# Fitting a nanobody to a Chryseobacterium DUF3168 protein

An exposed strand asks a binder for precise backbone hydrogen bonds, while hydrophobic side chains among polar loops need covering without stranding a charge. This site on the DUF3168 domain-containing protein from Chryseobacterium poses both problems. Every structure and effect on binding here is computed rather than measured.

Target sequence: MSLTEKFDRKRAAQAGQQDGDSAKDYPKGGTIRYVSFVMLDGKREFFCYADLVRCEFNPEKNEIVLTFRGVASVSLKGQNLLLLYEQFQNQIPRQVICADKRYKDLNSENESFVFEIIIYAI

Starting nanobody: QVKLEESGGGSVQAGGSLRLSCAASGHISSNDAVGWFRQVPGKEREGVARISASNGDTWYADSVRDRFTISQDNAKNTVYLQMNSLKLEDTAIYYCTLWIYNKGTVGILKLVWGQGTQVTVSS

Numbering runs sequentially along each chain, with no antibody scheme. At the start, binder G104 and V106 in CDR3 pair with the target backbone at R94, Q95 and I97. Binder F37, R50, W59, W99 and L111 gather around a second patch, centred on target Y103 and L106.

## 1. T105->V

T105->V comes out as beneficial for predicted binding. The binder's threonine hydrogen-bonds to target Q95 and rests against I97. Valine, similar in shape but nonpolar, packs against both, while binder L111 loses contact with target Y103. Valine's preference for strands and its extra hydrophobic surface probably outweigh the lost bond. This mutant becomes the working design.

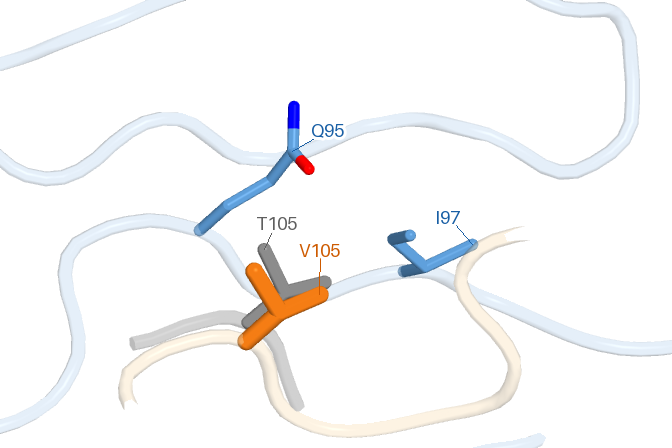
T105->V beside target Q95 and I97, with the old side chain gray, the new one orange and target residues blue. These views use one predicted model apiece and draw its polar contacts as dashes; the text goes by what most predictions agree on, which may be fewer bonds.

## 2. K103->G/G107->R/L109->G

For binding to the target, this trio is predicted to be strongly detrimental. Binder K103 has no steady partner, and G107 and L109 only graze the target around I97, yet the mutant cannot be placed reliably. The contacts don't explain that, though new glycines might loosen CDR3 or the arginine might crowd it. The changes are dropped.

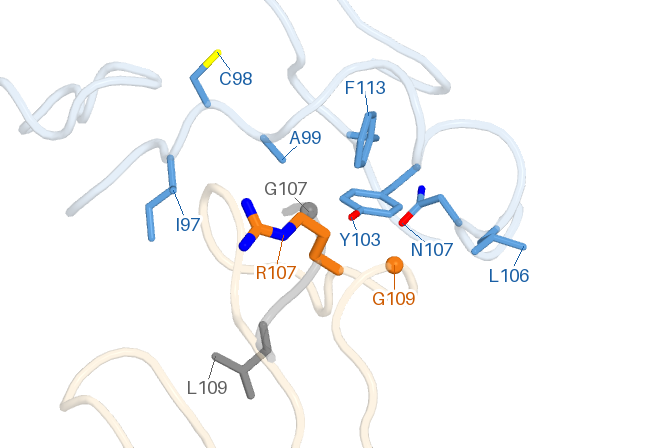
G107->R and L109->G, with target residues including I97, A99 and F113.

## 3. R50->L

With R50->L, the modelled affinity falls sharply. In CDR2, R50 lies against target L106 and hydrogen-bonds to its backbone. Leucine offers hydrocarbon but no side-chain donor, and no convincing complex emerges. Since this is a lone change, arginine's reach or polar tip seems important here, and R50 stays.

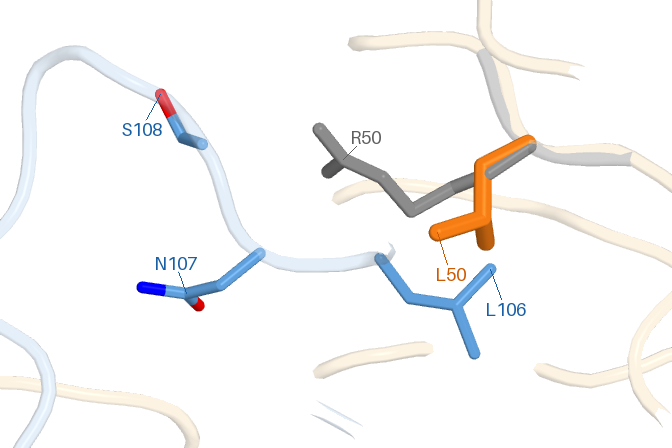
R50->L laid onto the earlier pose, near target L106, N107 and S108.

## 4. V106->P/L109->P

The prediction for these two prolines is that they badly hurt binding. Binder V106 nestles among target L84, P93 and V96 and pairs with the backbone of Q95 and I97, whereas binder L109 is peripheral. The mutant has no dependable pose and is discarded. Proline lacks the amide hydrogen that strand pairing needs, making position 106 the likelier culprit, though neither change is tested alone.

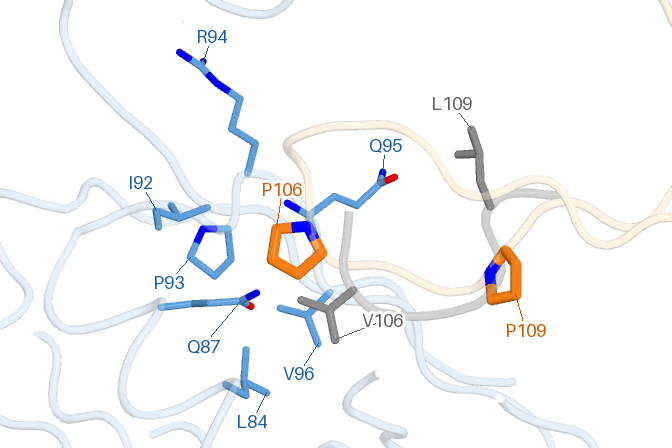
V106->P/L109->P laid onto the earlier pose, with target L84, P93, Q95 and V96.

## 5. G104->S/L109->F

G104->S/L109->F proves inconsequential for computed binding. Serine keeps the backbone bonds to target R94 and Q95 and adds packing on R94, while phenylalanine merely brushes target I97. The pose shifts and binder V106 reaches target S112. Position 104 evidently has room for a side chain, but the working design is unchanged.

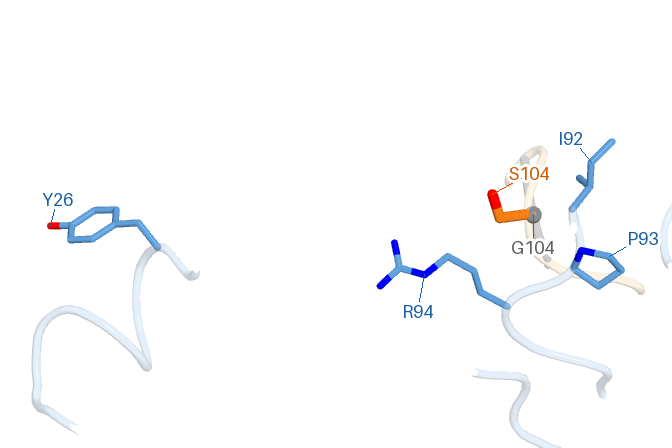
G104->S near target Y26, I92, P93 and R94.

## 6. R50->S/G104->K

For predicted binding, this pair is highly detrimental and is not kept. Serine is too short to reproduce the hold of binder R50 on target L106, and lysine brings a positive charge to the position paired with target R94. No reliable binding mode is found. Losing R50 could be enough, as in mutant 3, so the lysine cannot be judged.

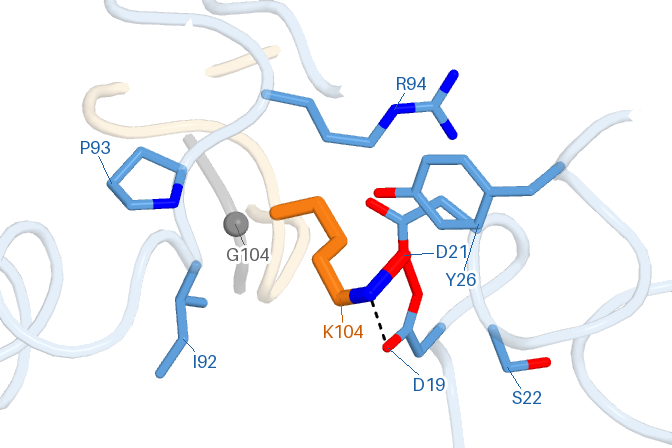
G104->K, with target residues including D19, D21, Y26 and R94.

## 7. R50->M/W99->L

With R50->M/W99->L, the expected affinity drops steeply. Both original residues touch target L106, and W99 also covers target Y103, but the mutant gives no trustworthy pose. Methionine is long and flexible yet cannot replace arginine's hydrogen bond, which fits the other losses at position 50. The working design stands.

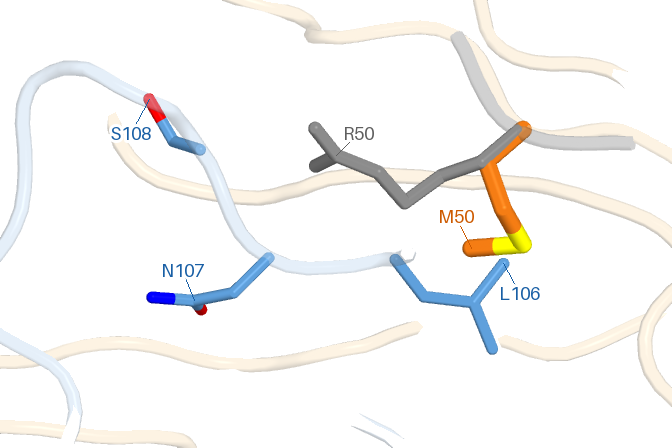
R50->M laid onto the earlier pose, beside target L106, N107 and S108.

## 8. N31->K/G104->N/I108->P

These changes seem not to matter for modelled binding. In CDR1, K31 gains a salt bridge to target E111. Binder N104 keeps the backbone pairing and leans on target R94, and P108 meets target A99 where isoleucine only skimmed I97. However, the shifted pose puts binder D57 near target E109, and that repulsion may offset the gains. The mutant is set aside.

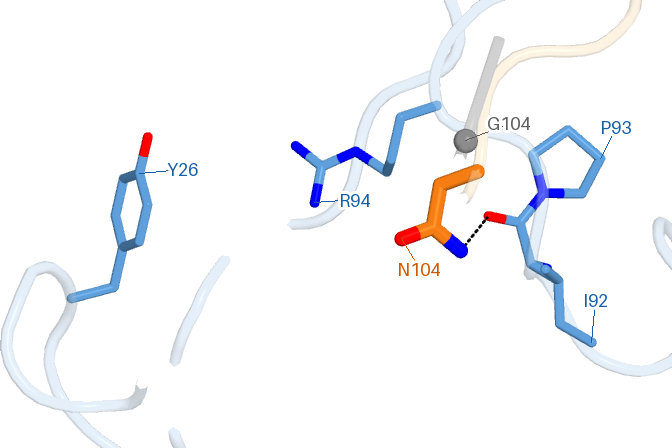
G104->N near target Y26, I92, P93 and R94.

## 9. W99->L

On its own, W99->L turns out to be inconsequential for predicted binding. Tryptophan covers target Y103 and L106, while leucine hardly reaches L106 in a shifted pose. The large ring apparently contributes less than its contacts suggest, which points to R50->M as the trouble in mutant 7. The working design keeps W99.

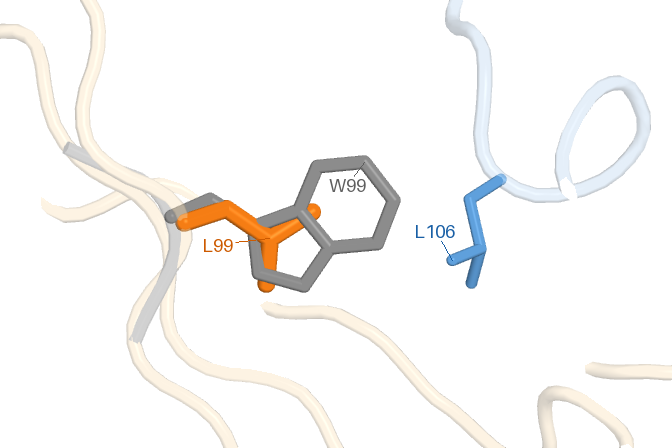
W99->L beside target L106, with the old binder laid onto the new pose.

## 10. V105->P

For binding to the target, V105->P is computed to be severely detrimental. Valine lies across target Q95 and I97, between the two binder residues that pair with the target backbone. With proline, no credible complex forms. Its ring probably distorts this extended stretch, so valine stays.

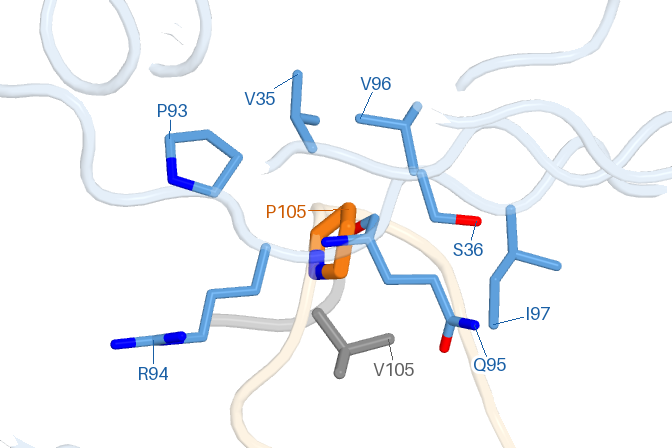
V105->P laid onto the earlier pose, with target residues including Q95, V96 and I97.

## 11. N31->R/G104->N

With N31->R/G104->N, the predicted affinity rises. As the pose shifts, binder N104 retains glycine's backbone bonds, packs against target I32 and R94, and hydrogen-bonds to the backbone of target I92. Binder R31, like the asparagine before it, has no steady contact. The contacts suggest N104 matters more, but it also appears in the neutral mutant 8, so credit belongs to the pair. Both changes enter the working design.

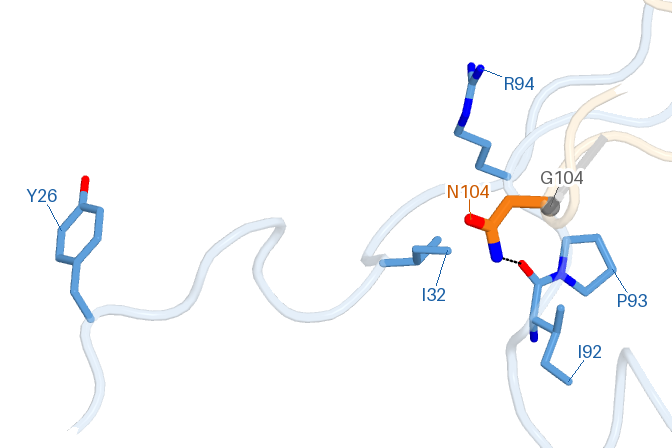
G104->N among target Y26, I32, I92, P93 and R94.

## 12. V106->I

In the model, V106->I seems to make no difference to binding. Isoleucine preserves the backbone pairing and the contacts with target L84, P93 and V96, adding S112 as the pose moves. The pocket appears to accept either beta-branched residue without rewarding the extra carbon. Valine is retained.

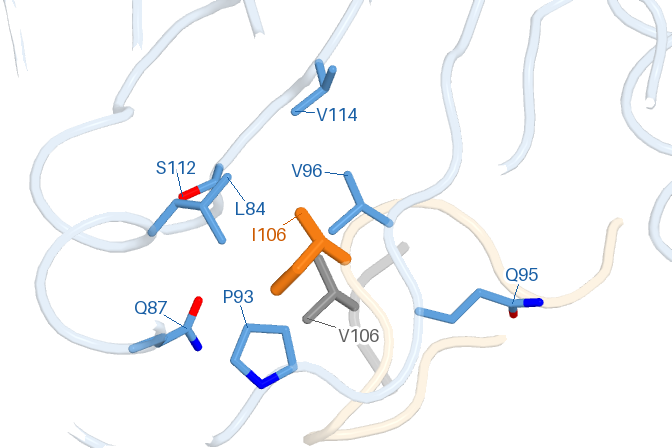
V106->I near target L84, P93, V96 and S112, with the old binder laid onto the new pose.

## 13. W99->L/L109->I/L111->I

This combination emerges as beneficial for computed binding. Binder I109 settles onto target I97, which leucine only grazed, and I111 picks up target Y103. Binder L99 touches target L106 as tryptophan did. The pose also shifts, bringing binder Y101 against target N107 and S108, with a hydrogen bond to the S108 backbone.

Since W99->L alone is neutral in an earlier background, the gain plausibly comes from the isoleucines or from all three repacking together. All are carried forward.

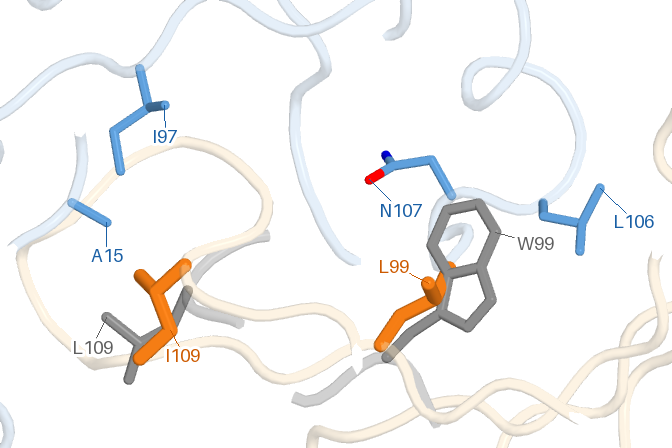
L109->I and W99->L near target I97, L106 and N107, with the old binder laid onto the new pose.

## 14. L99->Y/I108->P

For predicted binding, L99->Y/I108->P is strongly beneficial. Tyrosine keeps leucine's contact with target L106, extends to N107 and hydrogen-bonds to the backbone of target Y103. Proline sits against target F113, as isoleucine did. Elsewhere, binder A33 gains contact with target S108, and binder N104 with target I92.

Tyrosine's ring and hydroxyl seem suited to a patch that mixes hydrophobic surface with exposed backbone, while proline may stiffen CDR3 outside the paired stretch. Their shares cannot be separated, and both join the working design.

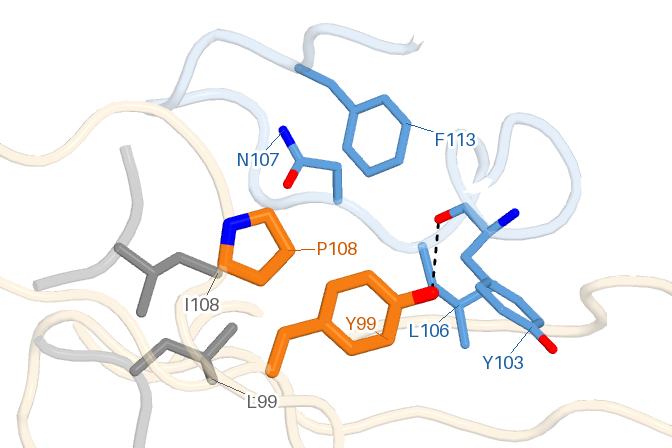
I108->P and L99->Y with target Y103, L106, N107 and F113.

## 15. Y99->L/N102->E/I109->L

With these three changes, the modelled affinity falls a long way. Binder L99 still touches target L106 but gives up tyrosine's hydrogen bond, and L109 remains on target I97. Binder E102 forms a new salt bridge with target R94, and the shifted pose adds packing on target R102 and A99.

Against that, the working design's salt bridges from binder R31 to target E111 and from binder R50 to target E109 disappear, as does binder A33's contact with target S108. Losing tyrosine is a plausible cause, though the glutamate could also pull the binder out of place. The mutant is rejected.

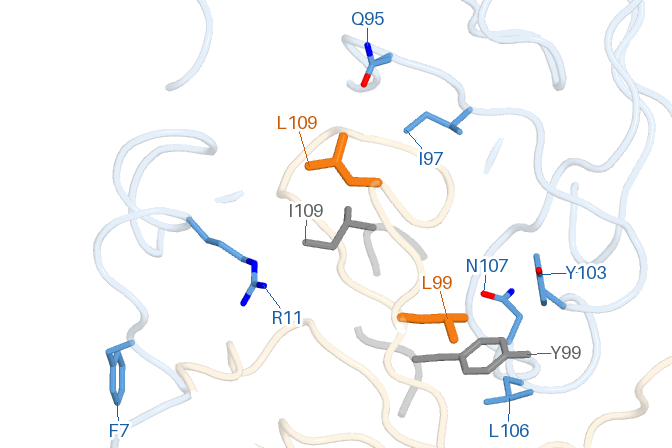
I109->L and Y99->L, with target residues including I97, Y103, L106 and N107.

## 16. N104->D/I109->L

This pair appears to leave predicted binding where it is. Aspartate holds the backbone bonds to target R94 and Q95, with its side chain against R94 instead of I92. Leucine only skims target Q95 and I97. A favorable charge near target R94 might balance the looser packing, or both effects may be small. Neither change is adopted.

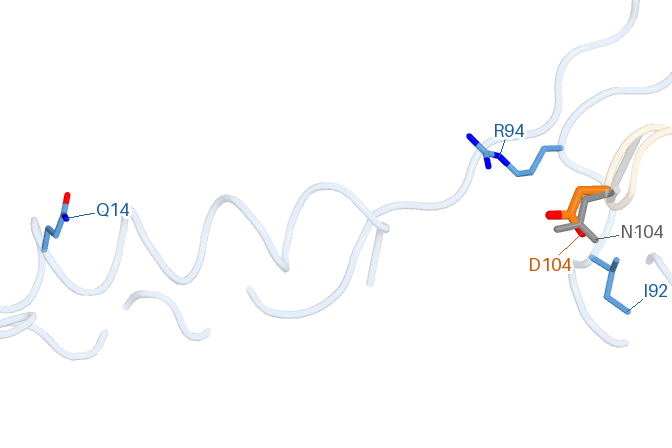
N104->D near target Q14, I92 and R94.

## The resulting design and what the target wants

The best design is mutant 14, predicted to bind far better than the start and modelled with a confident interface. Altogether it carries N31->R/W99->Y/G104->N/T105->V/I108->P/L109->I/L111->I.

Final sequence: QVKLEESGGGSVQAGGSLRLSCAASGHISSRDAVGWFRQVPGKEREGVARISASNGDTWYADSVRDRFTISQDNAKNTVYLQMNSLKLEDTAIYYCTLYIYNKNVVGPIKIVWGQGTQVTVSS

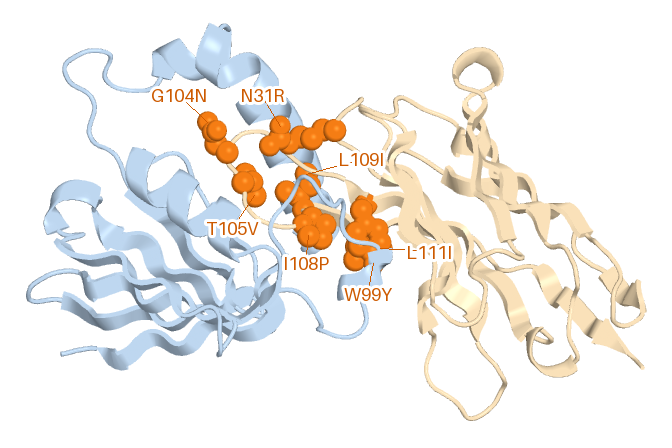
The whole final complex, with the target pale blue, the binder pale orange and side chains that differ from the start as orange spheres.

The predictions favor a CDR3 whose positions 104 to 106 pair with the target backbone from R94 to I97. Binder position 104 accepts small polar residues, 105 prefers valine to threonine, and 106 takes valine or isoleucine. Just beyond, the best design puts P108 on target F113 and I109 on target I97.

Around target Y103 and L106, they favor hydrophobic cover from binder F37, W59, I111 and W113, together with side chains that also bond to backbone: arginine at 50 and, probably, tyrosine at 99. Binder R31, R50, S52, S54 and Y101 supply positive charges and hydrogen bonds for the target's polar loop from N107 to E111.

The predictions argue against replacing binder R50, against proline in the paired stretch and, less specifically, against moving the glycines around in CDR3. They also caution against adding a salt bridge at the cost of those already holding the target's acidic loop.